# Reviewing a nanobody against a Chloroflexota NIPSNAP family protein

The surface this nanobody covers combines helices rich in charged side chains, several strands and a proline-bearing loop. It belongs to a NIPSNAP family protein from Chloroflexota.

Target sequence: MIYEMRTYETMPGKLQKLNDRFEHVTLGYFDKYNIRTVGFWTEDVGTNNRLVYLLEFDNLAQRDEAWAKFRADEDRIKAFDESEKDGPLVAKIYNTILKPTSYSQLK

Starting nanobody: QVQLVESGGGVVQPGRSLRLSCAASGFTLSRYWTGWYRQAPGKQRELVASITRITGKINYADSVKGRFTISRDNSKNTMYLQMNSLKPEDTAVYYCATVDTDDDELEWYWGQGTQVTVSS

In silico complex, binder last:
Amino acid sequence: MIYEMRTYETMPGKLQKLNDRFEHVTLGYFDKYNIRTVGFWTEDVGTNNRLVYLLEFDNLAQRDEAWAKFRADEDRIKAFDESEKDGPLVAKIYNTILKPTSYSQLK
Amino acid sequence: QVQLVESGGGVVQPGRSLRLSCAASGFTLSRYWTGWYRQAPGKQRELVASITRITGKINYADSVKGRFTISRDNSKNTMYLQMNSLKPEDTAVYYCATVDTDDDELEWYWGQGTQVTVSS
């Protein structure tokens, strides 16, 4: 298994709307395209404008195919456009592809 | 090279009109979320008008609804803001902005700004 850790820095005041979009829109499309989720977190100590989440893929090929289908889905594109009618939600994305260590419980 | 260049700012009397232009180069403007922001002295930058990436849905701040019109000319790769019935409170530096909200890199591009001053 490989893992993808994504950190979103939101535009000012947009964290709640980003969380609402994940819960009500994004997760449905993740399920549709086999983008498996490990967890979602906000920072209890840290900043007030970040969402961190961890995804699981079989390998890079499965990851690339899944994201390509997710990004090409016309209904998802329209829903995301609507969610950003008052401006974009995300200011920056940090993305890291991870391999498990031999002692990790996620392998 | 990706660039946004604003033009059309100036000093005008209340009740007059201005048309701002934002010429884009190095990318196709219509493929991105695009908008106009403004920043008045001592205030935070605020979104004034925008066009969404795919559906082309247009939105305006409440303070400018009915007075301002955003548009885009794809043949010129240029976005416009028609500002009618200008008020002193519209005085600000106006910036055009664009971002690919679906891209992992999520690069924001900003123009340098154009000053609009509404005074008698």

All structures and binding outcomes here are computed rather than measured.

In the starting model, the binder's CDR2 lies along the target helix around D81, and its CDR3 reaches from target P88 across to R6 and R71. Each mutant is built on the incumbent, the best design so far, and compared with it.

## T52Y

The T52Y mutant is predicted to bind about as well as the starting design. Binder T52, in CDR2, rests against target D81, and tyrosine does the same. The backbones of binder I54 and T55 lose their hydrogen bonds to D81, while binder W108 gains one to the backbone of target V90. These changes may offset each other. The swap is not kept.

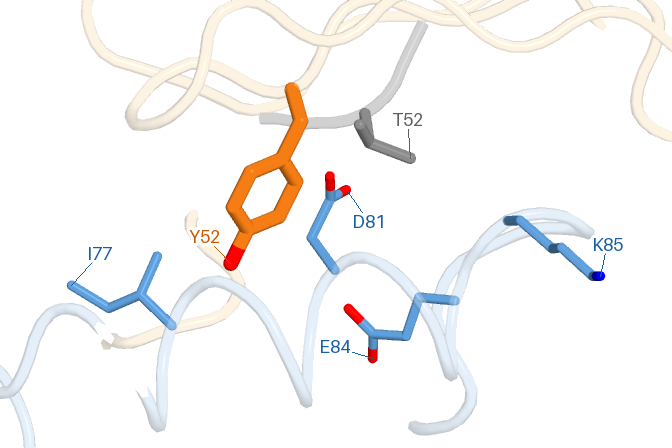
T52Y, with the old side chain in gray, the new one in orange and target I77, D81, E84 and K85 in blue. Here and below, any dashes link polar atoms that lie close in one sampled model; the text goes by what most predictions agree on, which may be fewer bonds.

## V99I

V99I is expected to leave binding much as it is. Either side chain at this CDR3 position touches target P88, so the added carbon finds no new partner. Binder W33 gains a hydrogen bond to the target backbone at E84, and binder W108 loses one at A91. Valine stays.

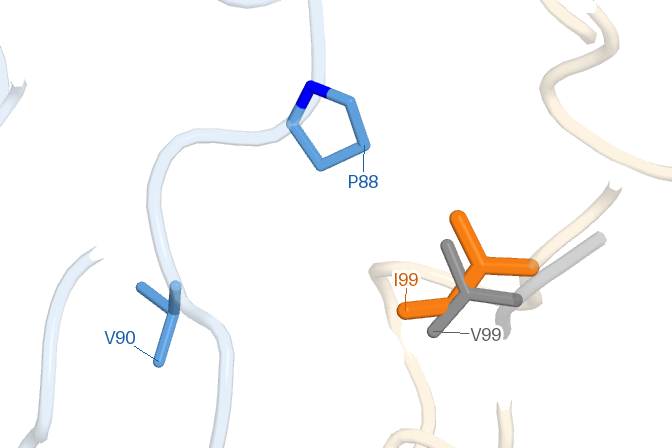
V99I beside target P88 and V90.

## I54V and D104Y

If the binder takes on I54V and D104Y, its predicted engagement with the target is greatly enhanced. In CDR3, D104 forms salt bridges with target R6, R63 and R71, but also sits near the negative charge of target E4. Tyrosine gives up those bridges, lies against target W67 and R71, and hydrogen-bonds to R6 through its backbone. Binder D102 switches its salt bridge from target R76 to R71.

In CDR2, the smaller V54 keeps its contact with target I77 and its backbone bond to D81. Aromatic packing and relief of repulsion at 104 are plausible reasons for the gain, though this mutant cannot separate the swaps. Both enter the new incumbent.

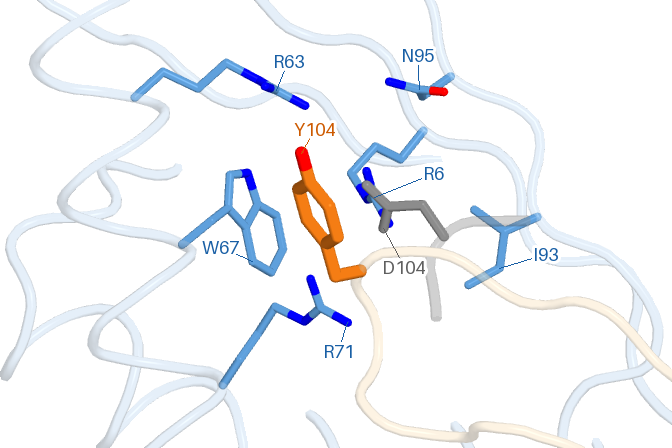
D104Y among target R6, R63, W67, R71, I93 and N95.

## N59Q and D103I

With N59Q and D103I, the modelled complex seems far more loosely bound. In CDR2, glutamine touches target K85 just as asparagine does. In CDR3, isoleucine keeps the aspartate's contacts with target F70 and F80 and adds W67, but loses a salt bridge to R21 and both packing and a backbone hydrogen bond with Y8. The larger rearrangement is at 103, although either swap could contribute. Neither is kept.

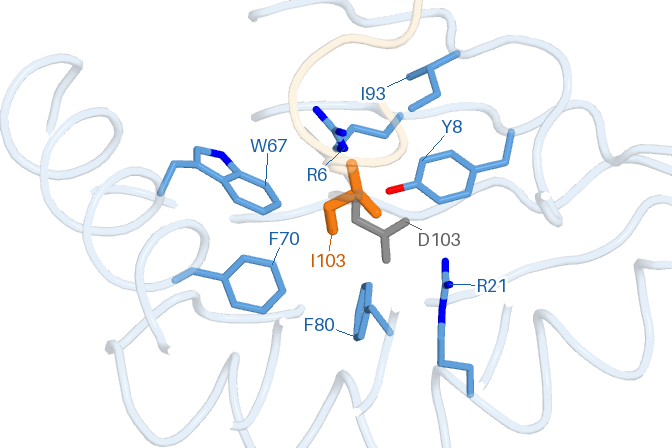
D103I with target R6, Y8, R21, W67, F70 and F80.

## V54L and V99A

Against the incumbent, V54L with V99A is predicted to leave binding about unchanged. The longer leucine reaches target E74 and K78 as well as I77, and alanine still touches target P88. Binder W33, S50 and R53 each gain a hydrogen bond, so a fuller interface need not bring a better prediction. The incumbent stands.

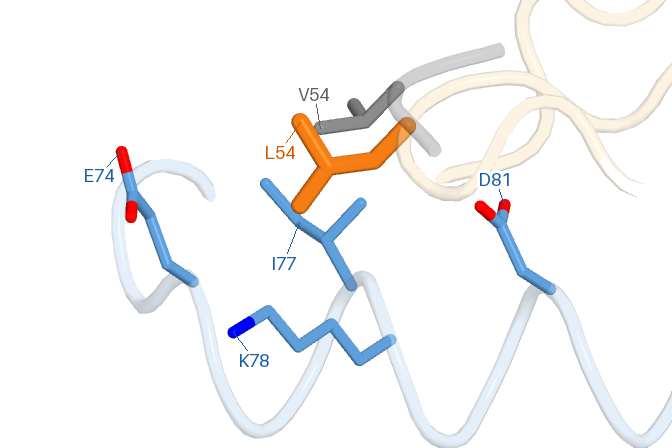
V54L alongside target E74, I77, K78 and D81.

## T101H

The T101H mutant behaves as an improved binder in the prediction. Histidine preserves this CDR3 position's hydrogen bond to target E84, while giving up threonine's packing against E84 and P88. Elsewhere, binder T52 and the R53 backbone gain hydrogen bonds to target D81, and R53 no longer sits near the like charge of target R76. The benefit may therefore come indirectly, from a better seated CDR2. H101 is carried forward.

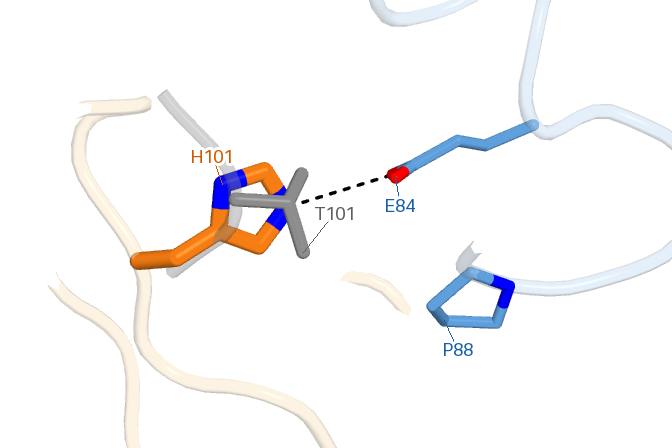
T101H next to target E84 and P88.

## Y104L

Y104L is expected to weaken binding. In the incumbent, binder Y104 hydrogen-bonds to target E4, R63 and N95 and lies against R6, W67 and R71. Leucine retains the W67 and R71 contacts and the backbone bond to R6, but its side chain cannot form hydrogen bonds. This partly polar site appears to reward tyrosine's hydroxyl as well as its bulk. Y104 stays.

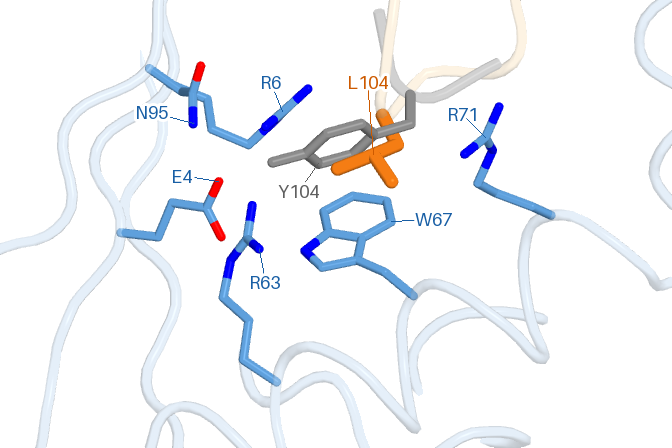
Y104L among target E4, R6, R63, W67, R71 and N95.

## V54T and W108Y

If the binder takes on V54T and W108Y, its modelled engagement is severely impaired. In CDR3, W108 spans target M11, P88 and A91. The smaller tyrosine keeps the latter two and a hydrogen bond to the V90 backbone, but loses M11. Threonine at 54 adds a hydrogen bond to target D81, while binder T52 and T55 lose theirs. Either disturbance could be responsible, and both swaps are dropped.

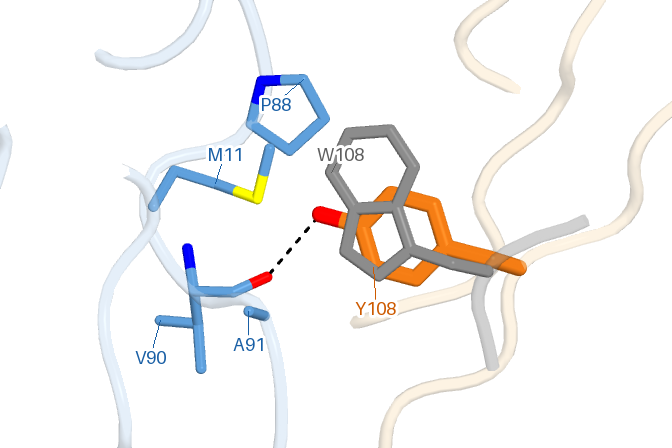
W108Y against target M11, P88, V90 and A91.

## T52N

With T52N, the computed complex seems much more loosely bound. Binder T52 now hydrogen-bonds to target D81 and touches K85. Asparagine bonds to the D81 backbone instead and leaves K85, and binder N59 loses its bond to target D86. Altered CDR2 geometry may be the cost, but tyrosine is tolerated here in the starting design, and the contacts do not fully explain so large a drop. T52 stays.

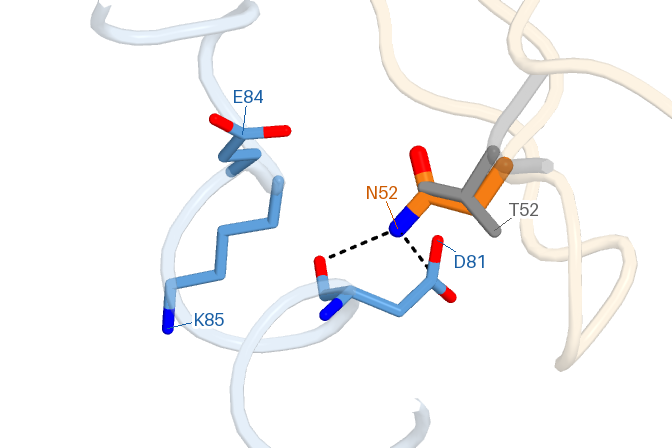
T52N near target D81, E84 and K85.

## W108L

Against the incumbent, W108L is predicted to make a far poorer binder. The mutant cannot be placed reliably on the target, so its contacts are unknown. Leucine presumably cannot replace the broad ring that covers target M11, P88 and A91, a reading that also fits the mutant containing W108Y. Tryptophan is retained.

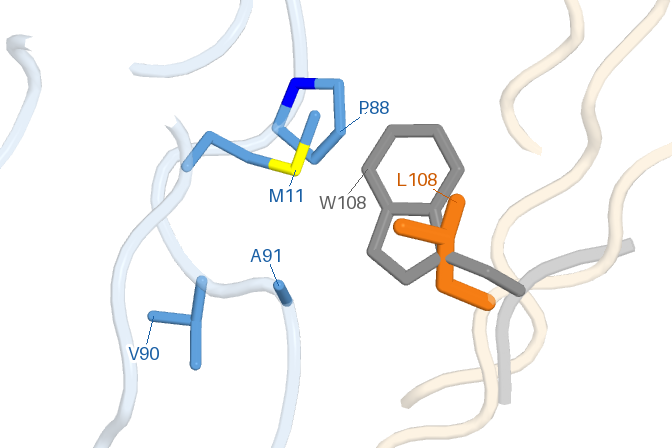
W108L with target M11, P88, V90 and A91.

## T52R and L106M

The mutant carrying T52R and L106M behaves as a compromised binder in the model. Arginine trades threonine's hydrogen bond to target D81 for a salt bridge with E82. Binder K57 loses its own bridge to E82, and the binder's V54 and T55 backbones release D81. In CDR3, methionine keeps leucine's contacts with target V90 and I93 but loses K92. The new salt bridge may merely replace an old one, though the swaps' effects cannot be separated. Neither is kept.

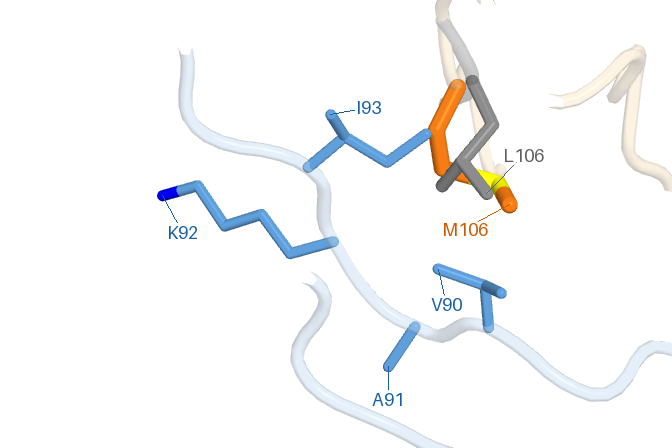
L106M over target V90, A91, K92 and I93.

## V54N

V54N is expected to weaken binding sharply. Valine touches target D81 and bonds to it through the backbone. Asparagine touches target I77 and D81 and makes a side-chain bond to D81, but binder T52, R53 and T55 all lose their bonds to that residue. One new polar contact seems to displace a network, which echoes the mutant containing V54T. V54 stays.

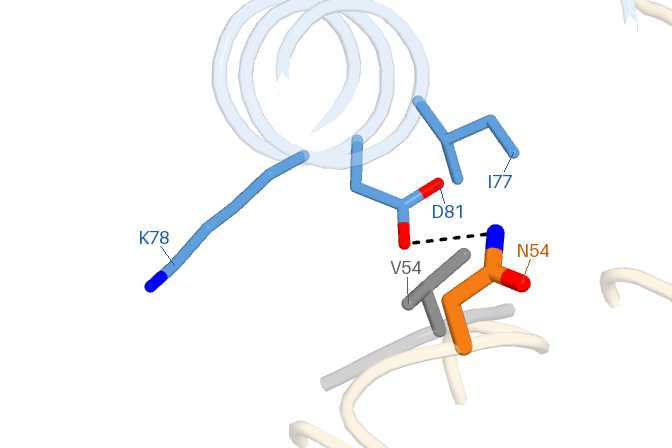
V54N beside target I77, K78 and D81.

## D103G

If the binder takes on D103G, its engagement with the target is predicted to be enhanced. In the incumbent, D103 touches target R76 and F80 and forms a salt bridge with R76. Glycine only grazes this area, but its neighbors gain: the binder's D102 backbone bonds to target R76, and binder E105 forms a salt bridge with target R71. Removing the side chain may give CDR3 the room or flexibility to settle. G103 joins the incumbent.

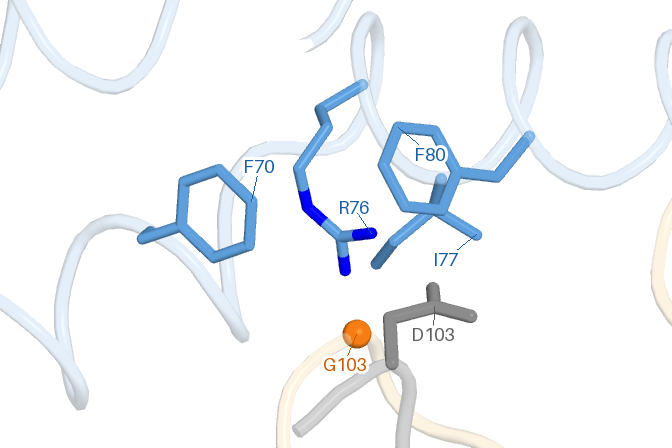
D103G near target F70, R76, I77 and F80.

## G103I

With G103I, the predicted complex seems far more loosely bound. Isoleucine makes fuller contact with target W67 and F70 and adds a backbone bond to R6. However, binder D102 loses its bond to target R76, and binder T52 loses its hold on target D81 and K85. Bulk here appears to shift the binder unfavorably, consistent with the earlier pair containing D103I. Glycine stays.

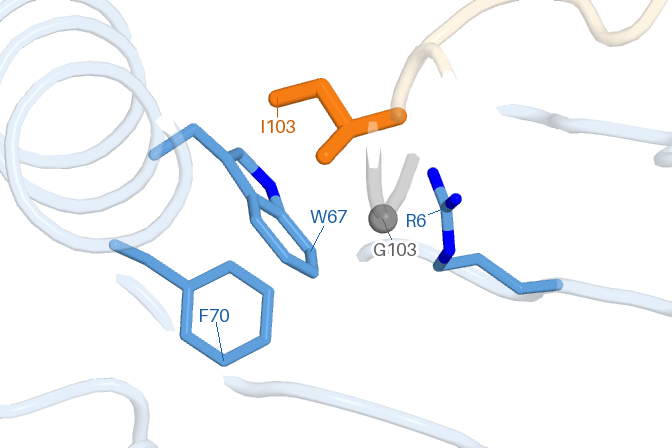
G103I with target R6, W67 and F70, the old binder overlaid on the new pose.

## D102L

Against the incumbent, D102L is predicted to leave a much poorer binder. This CDR3 aspartate pairs with target R71 and bonds through its backbone to R76. Leucine loses both interactions and only brushes R71, while binder T52 and R53 lose their bonds to target D81. A negative charge likely suits the two arginines, and D102 is retained.

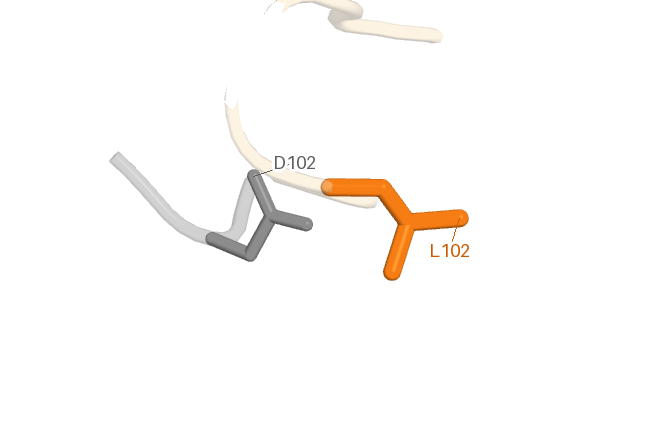
D102L with the old binder overlaid on the new pose and no target residue near enough to draw.

## L106V

The L106V mutant is modelled as roughly equivalent to the incumbent. Leucine rests on target V90 and I93, whereas valine rests on K92 and I93. A shorter hydrophobic side chain seems sufficient on this strand, but offers no clear gain, so L106 stays.

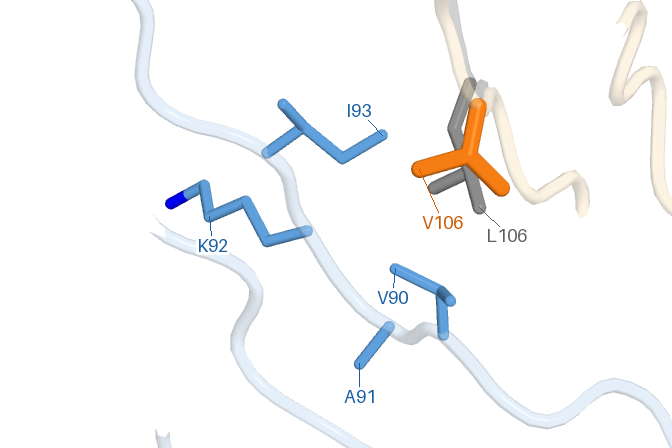
L106V over target V90, A91, K92 and I93.

## L106G

L106G is expected to weaken binding greatly. Glycine loses target V90 and I93 and finds no lasting contact in their place. Binder Y104 also loses its hydrogen bonds to target E4 and N95 and its packing against R6. A side chain at 106 probably both covers the strand and helps position the tyrosine. The swap is dropped.

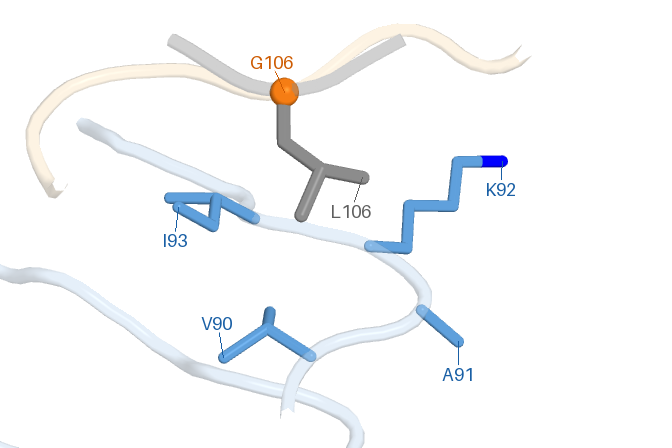
L106G over target V90, A91, K92 and I93.

## The design with I54V, T101H, D103G and D104Y

The best design overall carries these four swaps and is predicted to bind far better than the start, with a confidently modelled interface.

Final sequence: QVQLVESGGGVVQPGRSLRLSCAASGFTLSRYWTGWYRQAPGKQRELVASITRVTGKINYADSVKGRFTISRDNSKNTMYLQMNSLKPEDTAVYYCATVDHDGYELEWYWGQGTQVTVSS

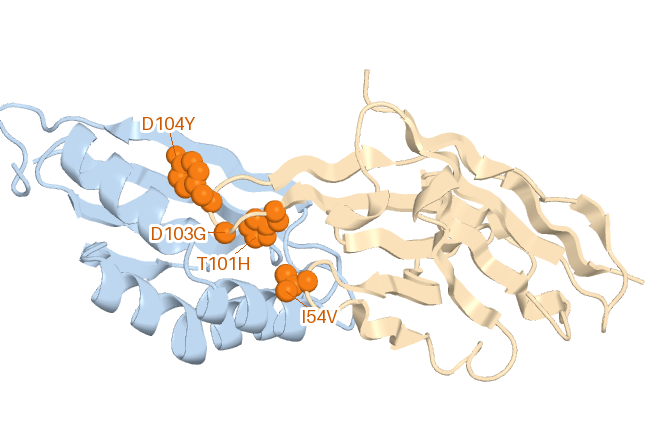
The final complex, with the target in pale blue, the binder in pale orange and the side chains changed from the start as orange spheres.

## What this target wants from a binder

The predictions favor two aromatic anchors in CDR3. Binder Y104 lies against target R6, W67 and R71 while hydrogen-bonding to E4, R63 and N95, and binder W108 covers target M11, P88 and A91. Between them, binder position 106 calls for a hydrophobic side chain against target I93, with leucine and valine about equal.

Earlier in that loop, the predictions favor aspartate at 102, facing target R71, and glycine at 103. They also prefer histidine to threonine at 101, although it has no clear target contact in the final model. Binder position 99 appears tolerant of different aliphatic sizes.

In CDR2, the favored arrangement surrounds target D81 with hydrogen bonds from binder T52 and the backbone of residues 53 to 55, with an aliphatic side chain at 54.

The predictions argue against asparagine at binder positions 52 or 54, leucine at 102, 104 or 108, isoleucine at 103 and glycine at 106. Several of these swaps make new contacts of their own while their neighbors lose others, so a swap is best judged across the whole interface.